# Designing a minibinder against a bacterial DUF2442 protein

The target is a bacterial protein containing a DUF2442 domain, and the sequence used may be just one domain of it.

Target sequence: MNPRVKAVKPNPDYTITLVFTNGEVKRFDVKPYLHVGIFRQLKDKSIFNSVKPFLGSVQWEHGQDFCPDTLYMDSVPEAA

The binder is a 70-residue miniprotein that starts as: GKSIAITLELEIDGKKQLVRVPVDITGYDESKLTPENFMNYITKEELQPGKPVPLSKEQAKKVYEKMFNQ

A model of the two together, with the target as the first chain:
């Protein structure tokens, strides 16, 4: 079972910085998803910045979510 | 592949449960997506580890509407 998200910070470039339960800090790029259905709402910075940890992943205001494994496997290590 | 999800409350076996519904969007083309074929893009999500959650066609249409029909 991959590590789960325990903290999230939205970034100005439509990435999110994730802290995982194993202590890893990674960055996930949301930009490829901003044209897909209800995820189009995330282009609004006030909505994008509302992201919170949720059920081992993250969630935005209207239920936009990712599988925990997607976040762990597709994120890149955070640059210092 | 690319995947998104939406979490919503669904009635499963007569019980309201919060369900994460993952969707495979690899090669996404909105013009080819319909309420009827949407179920083929759902990758099953477990409510608990090791327990799959099959959705009915009606539930899949509700997920489609919430996710794609504004």

The site combines the target's helix-and-loop stretch from Pro32 to Arg40 with strands around Phe54 and Asp65 and the segment running on to Thr70. All structures and binding outcomes here are computed predictions, not measurements. Every mutation is in the binder, and each variant is compared with the reference, the best design so far.

## 1. Positions 30 and 62

With arginine in place of Glu30 and isoleucine in place of Lys62, the bottom line is improved predicted binding. Glu30 forms a salt bridge with target Arg40, whereas Arg30, Lys62 and Ile62 have no lasting target contact. The contacts leave the gain unexplained, but both mutations enter the reference.

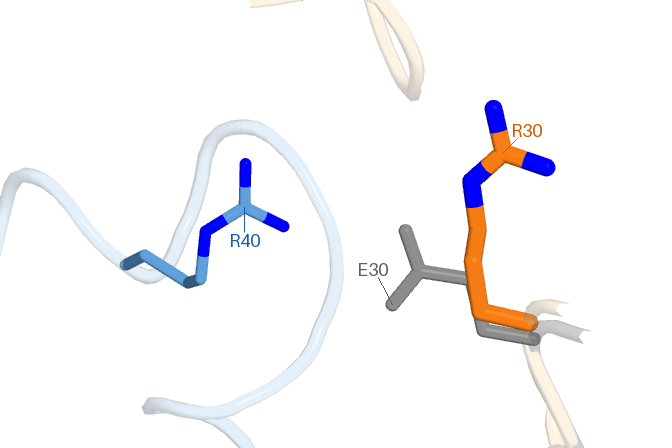
Arginine in place of Glu30 near target Arg40, with the old side chain gray, the new one orange and target residues blue. Only one of the repeated predictions is pictured each time, with dashes for its possible hydrogen bonds; the text counts only contacts that most of the models share.

## 2. Positions 20 and 49

Phenylalanine in place of Arg20, with glutamine in place of Pro49, is modeled to impair binding severely. Arg20 forms a salt bridge with target Asp65 and hydrogen bonds to the backbone of target Phe54 and Leu55. The ring lies against the same surface but makes none of these bonds, a likely cost. Position 49 stays off the interface.

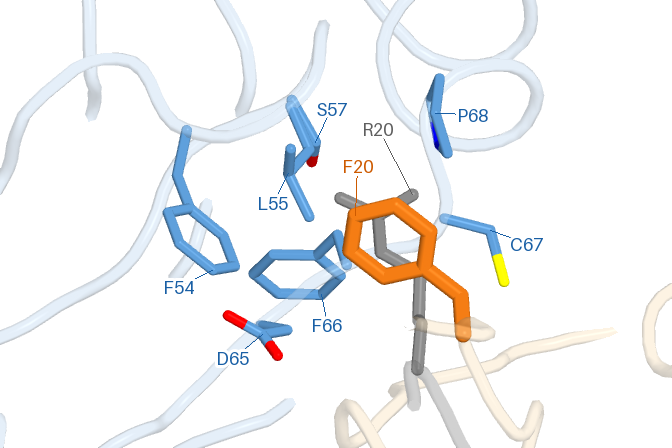
Phenylalanine in place of Arg20, with target Phe54, Leu55 and Asp65.

## 3. Positions 1 and 22

Given serine in place of Gly1 and aspartate in place of Pro22, the variant is a better predicted binder than the reference. Position 1 makes no steady contact, Asp22 only grazes target Cys67 where proline rested against it, and Arg20 loses its packing against target Asp65. None of this accounts for the gain. Both mutations are carried forward.

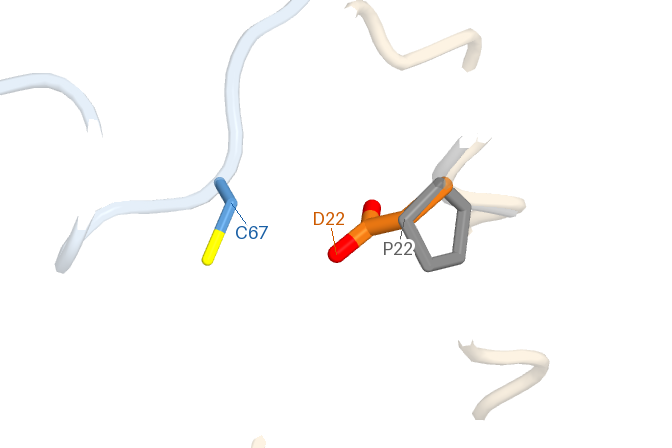
Aspartate in place of Pro22 beside target Cys67.

## 4. Positions 20 and 66

Valine in place of Arg20, with leucine in place of Lys66, marks a large regression in predicted binding. In the reference, Arg20 pairs with target Asp65 and touches target Pro68, while Lys66 leans on target Ile38. Valine cannot form that salt bridge, but the variant cannot be placed reliably, so its contacts are unknown.

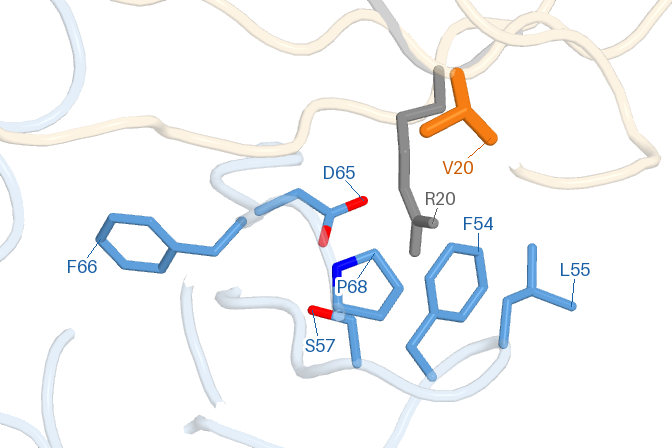
Valine in place of Arg20, overlaid on the reference pose, with target Asp65 and Pro68.

## 5. Positions 67 and 70

Introducing phenylalanine in place of Met67 and lysine in place of Gln70 loosens predicted binding. Phe67 keeps the backbone hydrogen bond to target Ile38 and adds packing there, but binder Ile6 loses target Gly63. Lys70 gives up glutamine's contact with target Ile38 and its backbone hydrogen bond to target Arg40, which it now only brushes. Crowding or like charges could be responsible.

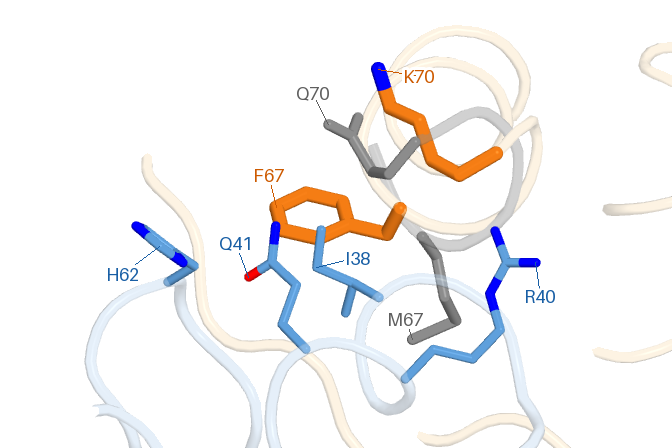
Phenylalanine in place of Met67 and lysine in place of Gln70, with target Ile38 and Arg40.

## 6. Positions 20 and 66

For lysine in place of Arg20 and glutamine in place of Lys66, the result is much poorer predicted binding. No reliable pose emerges to show whether the contacts with target Asp65, Pro68 and Ile38 survive. Keeping a positive charge at position 20 is apparently not enough, though the mutation at 66 may contribute.

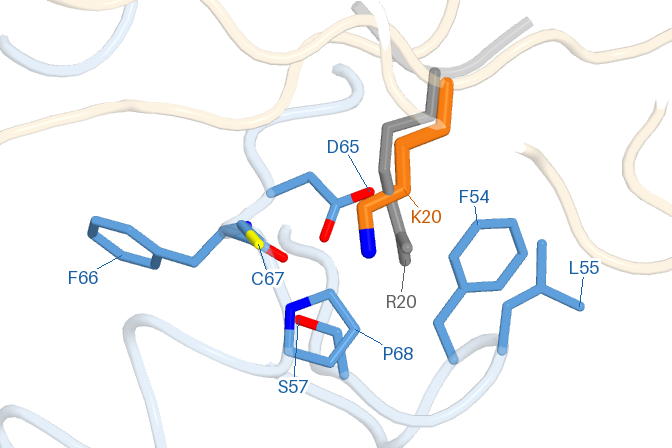
Lysine in place of Arg20, overlaid on the reference pose, with target Asp65 and Pro68.

## 7. Positions 5 and 68

Glycine in place of Ala5, with leucine in place of Phe68, is modeled to impair binding. Gly5 keeps the backbone hydrogen bond to target Asp65 but loses the methyl group's packing against target Asp65 and Phe66. Leu68 only skims target Gly37, which the ring covered. New hydrogen bonds from binder Ile6 and Arg20 apparently do not compensate, and binder Asp22 now sits near the like-charged target Asp65.

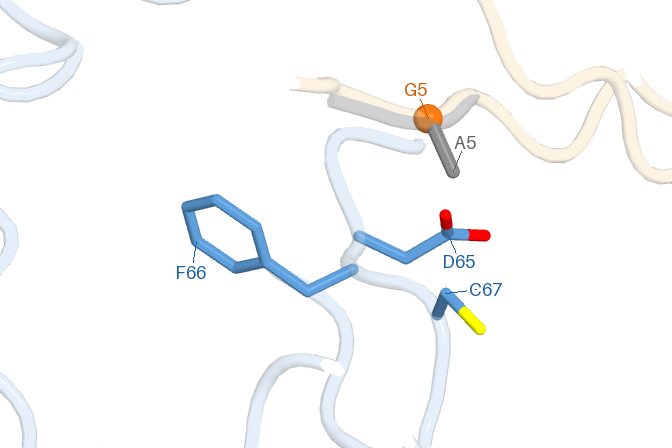
Glycine in place of Ala5, with target Asp65, Phe66 and Cys67.

## 8. Positions 20 and 22

With leucine in place of Arg20 and tyrosine in place of Asp22, the reference is by far the better predicted binder. Tyr22 settles against target Cys67, but Leu20 cannot replace the salt bridge to target Asp65. The first strand's contacts also shift: binder Ser3 gains backbone hydrogen bonds, while Thr7 loses target Phe54 and its bond to target Asp65.

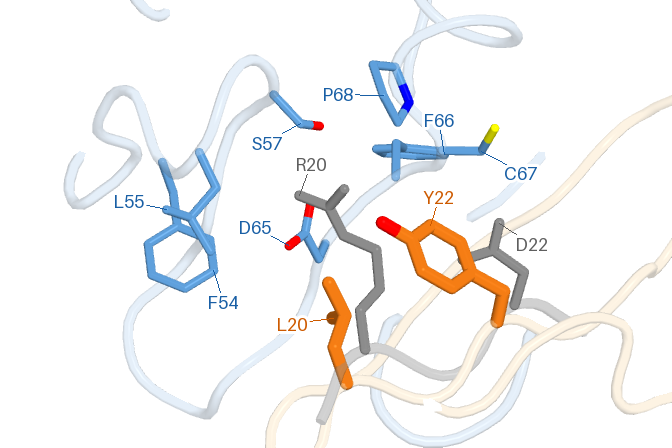
Leucine in place of Arg20 and tyrosine in place of Asp22, with target Asp65, Cys67 and Pro68.

## 9. Positions 2 and 68

Arginine in place of Lys2, with leucine in place of Phe68, is a steep step back in predicted binding. Arg2 keeps target Tyr33 and adds target Pro32, but Leu68 loses hold of target Gly37. Binder Tyr28 also leaves target His35, and Gln70 loses its bond to target Arg40, suggesting a looser grip along this stretch.

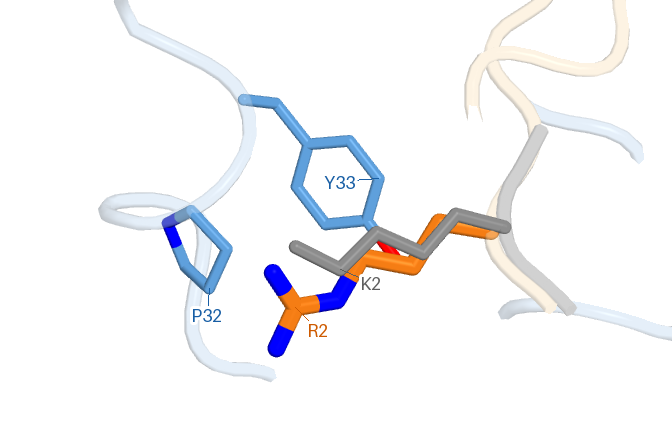
Arginine in place of Lys2, with target Pro32 and Tyr33.

## 10. Positions 3 and 68

Putting threonine in place of Ser3 and tryptophan in place of Phe68 weakens predicted binding. Thr3 trades serine's hydrogen bond to target Thr70 for glancing contacts. Trp68 covers target Val36 as well as Gly37, so broader coverage does not guarantee a gain. Neither mutation can be singled out.

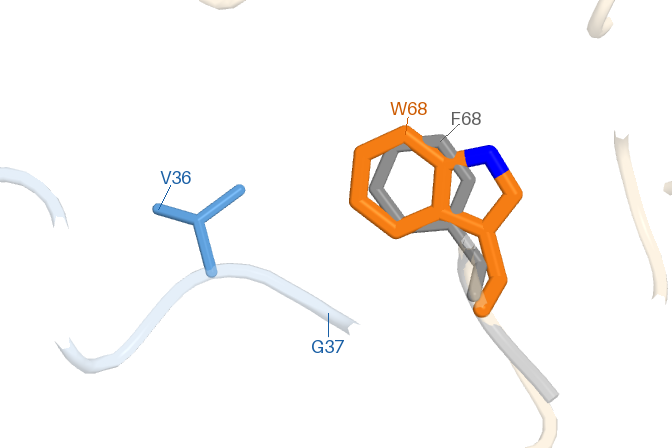
Tryptophan in place of Phe68, with target Val36 and Gly37.

## 11. Positions 59 and 67

For aspartate in place of Gln59 and phenylalanine in place of Met67, the bottom line is far poorer predicted binding. Position 59 remains out of contact. Phe67 again adds packing against target Ile38 while binder Ile6 again loses target Gly63, hinting that the rigid ring disturbs the neighboring strand.

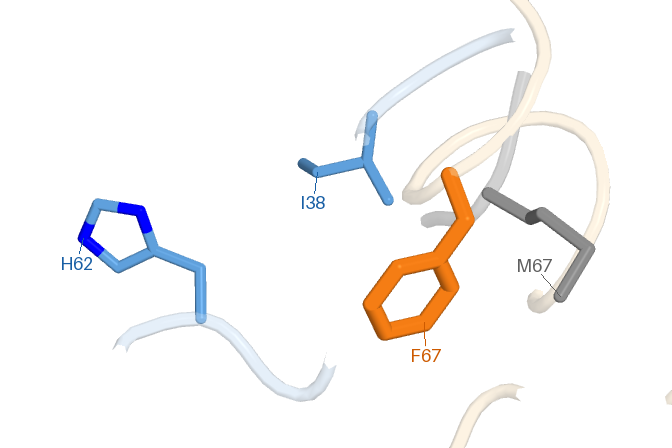
Phenylalanine in place of Met67, with target Ile38 and His62.

## 12. Positions 4 and 28

Alanine in place of Ile4, with glycine in place of Tyr28, is modeled to impair binding greatly. Ala4 still meets target Tyr33 and Phe39, though with less hydrophobic surface to offer, and Gly28 abandons target His35 and Val36. Reduced burial probably outweighs a new salt bridge between binder Lys44 and target Asp69.

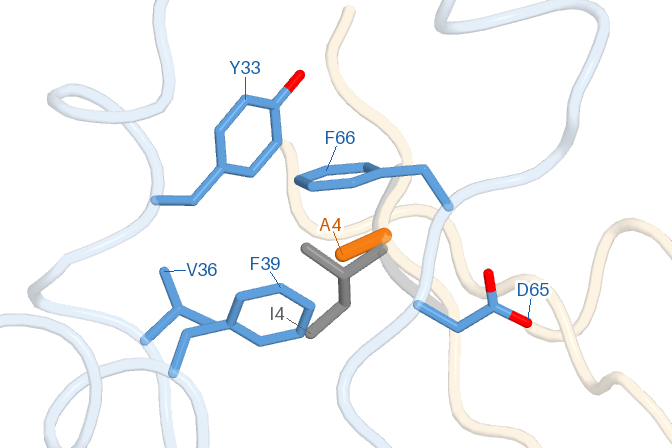
Alanine in place of Ile4, with target Tyr33 and Phe39.

## 13. Positions 5 and 7

Against a variant with histidine in place of Ala5 and glutamine in place of Thr7, the reference is predicted to bind much better. His5 still hydrogen bonds to target Asp65 and Gln7 still touches target Phe54, but the backbone-to-backbone bonds to target Asp65 and Gly63 vanish, as does Thr7's bond to target Asp65. The larger side chains plausibly prevent the strands from pairing.

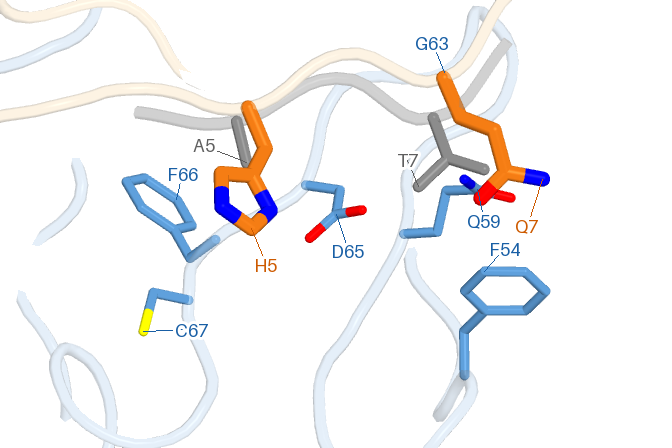
Histidine in place of Ala5 and glutamine in place of Thr7, with target Phe54, Gly63 and Asp65.

## 14. Positions 3 and 45

Tyrosine in place of Ser3, with glycine in place of Glu45, is a step forward in predicted binding. Tyr3 loses the hydrogen bond to target Thr70 and only brushes target Tyr33, Phe66 and Thr70, while position 45 stays out of contact. Binder Arg20 regains its packing against target Asp65, which may help, but the cause is unclear. Both mutations join the reference.

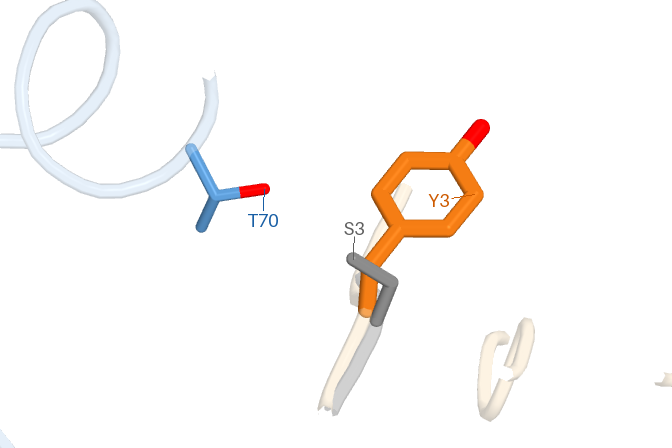
Tyrosine in place of Ser3 beside target Thr70.

## 15. Positions 22 and 68

Introducing leucine in place of Asp22 and glutamine in place of Phe68 sharply loosens predicted binding. In the reference, Asp22 rests against target Cys67, and Phe68 against target Val36 and Gly37. A polar amide seems a poor match for that nonpolar patch, but the variant's placement is too uncertain to tell.

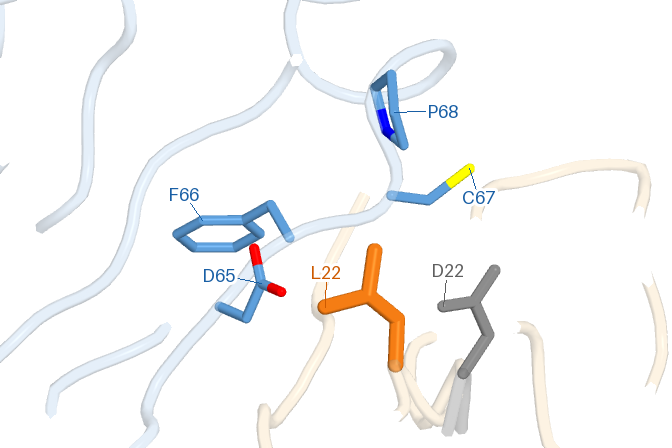
Leucine in place of Asp22, overlaid on the reference pose, with target Asp65 and Cys67.

## 16. Positions 28 and 67

With isoleucine in place of Tyr28 and tryptophan in place of Met67, the outcome is much poorer predicted binding. Ile28 fails to hold target His35 and Val36. Trp67 keeps the backbone bond and presses against target Ile38, while binder Ile6 loses both target Ile38 and Gly63. Again, a ring at 67 seems to gain contact at Ile6's expense.

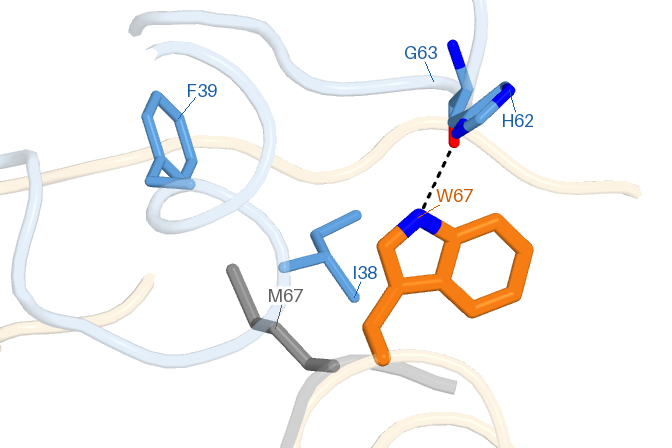
Tryptophan in place of Met67, with target Ile38, His62 and Gly63.

## 17. Positions 20 and 44

Tyrosine in place of Arg20, with isoleucine in place of Lys44, is modeled to leave binding about the same. Tyr20 gives up the salt bridge and the bond to target Leu55, but lies against target Asp65 and hydrogen bonds to the backbone of target Cys67. Ile44 loses lysine's faint touch on that cysteine. The salt bridge thus appears replaceable, at least in this pairing. The reference stays.

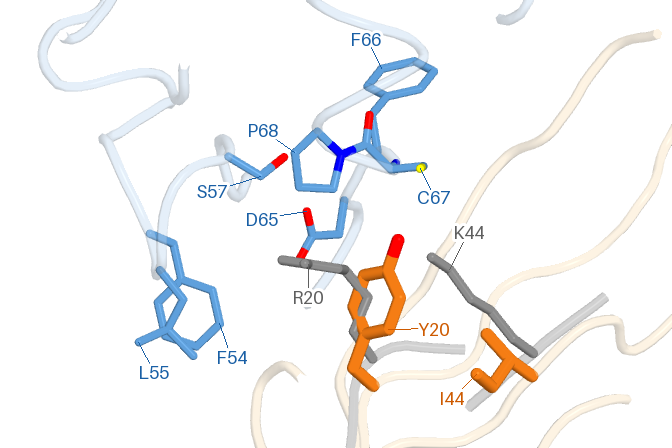
Tyrosine in place of Arg20 and isoleucine in place of Lys44, with target Leu55, Asp65 and Cys67.

## 18. Positions 2 and 18

With arginine in place of Lys2 and glutamine in place of Leu18, the reference is much the better predicted binder. In it, Lys2 lies along target Tyr33 and Leu18 just reaches target Phe54. The variant finds no dependable pose, so contacts cannot explain the loss, although both variants carrying Arg2 fare badly.

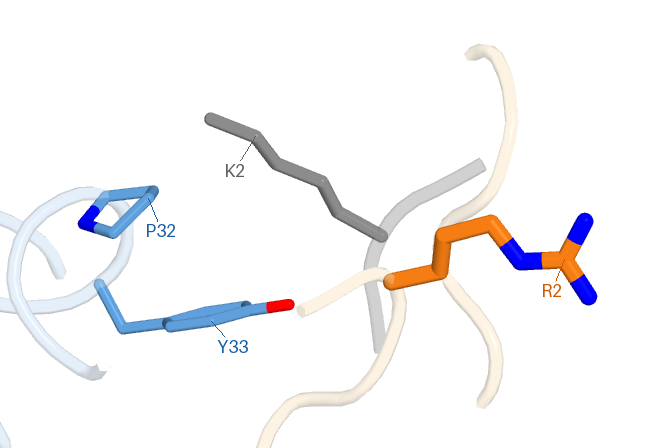
Arginine in place of Lys2, overlaid on the reference pose, with target Pro32 and Tyr33.

## 19. Positions 20 and 25

Methionine in place of Arg20, with leucine in place of Ile25, is a large regression in predicted binding. Met20 touches target Phe54 and Leu55 but makes none of arginine's polar bonds. Leu25 loses target Tyr33 and only grazes target Val36. Either loss could outweigh the contacts gained by binder Ile4, Thr7 and Lys66.

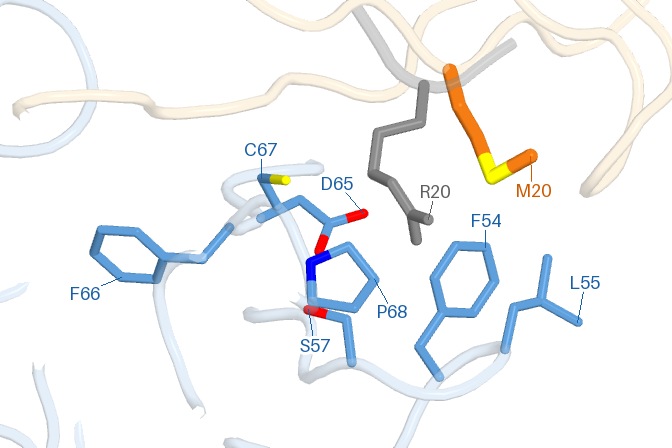
Methionine in place of Arg20, with target Phe54, Leu55 and Asp65.

## The best design

Variant 14 is the best overall, with a confidently modeled interface and far better predicted binding than the start. It carries Ser1, Tyr3, Asp22, Arg30, Gly45 and Ile62, all introduced in pairs, so none earns individual credit.

Final sequence: SKYIAITLELEIDGKKQLVRVDVDITGYDRSKLTPENFMNYITKGELQPGKPVPLSKEQAKIVYEKMFNQ

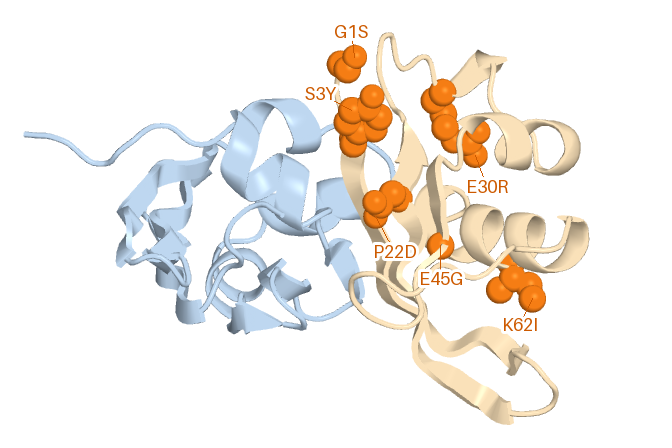
The final complex, with the target pale blue, the binder pale orange and side chains that differ from the start as orange spheres.

## What this target wants

The predictions favor a binder strand paired with target Gly63 and Asp65, using compact side chains: alanine at 5 and threonine at 7. Position 20 appears to need a long side chain that makes polar bonds around target Asp65. Arginine serves and tyrosine is tolerated, whereas variants with lysine or nonpolar residues there fare far worse.

On the target's hydrophobic stretch, the predictions favor binder Lys2, Ile4 and Ile25 against target Tyr33, Tyr28 against target His35 and Val36, and Phe68 against target Val36 and Gly37. Around target Ile38, they favor binder Ile6, Gln70 and a flexible methionine at 67.

Because mutations come in pairs, the cautions are inferences: avoid rings at 67, enlarging 5 and 7 together, trimming 4 and 28, arginine at 2, and leucine, glutamine or tryptophan at 68. The predicted gains all come with mutations at the margins of the interface or away from it, leaving these central side chains in place.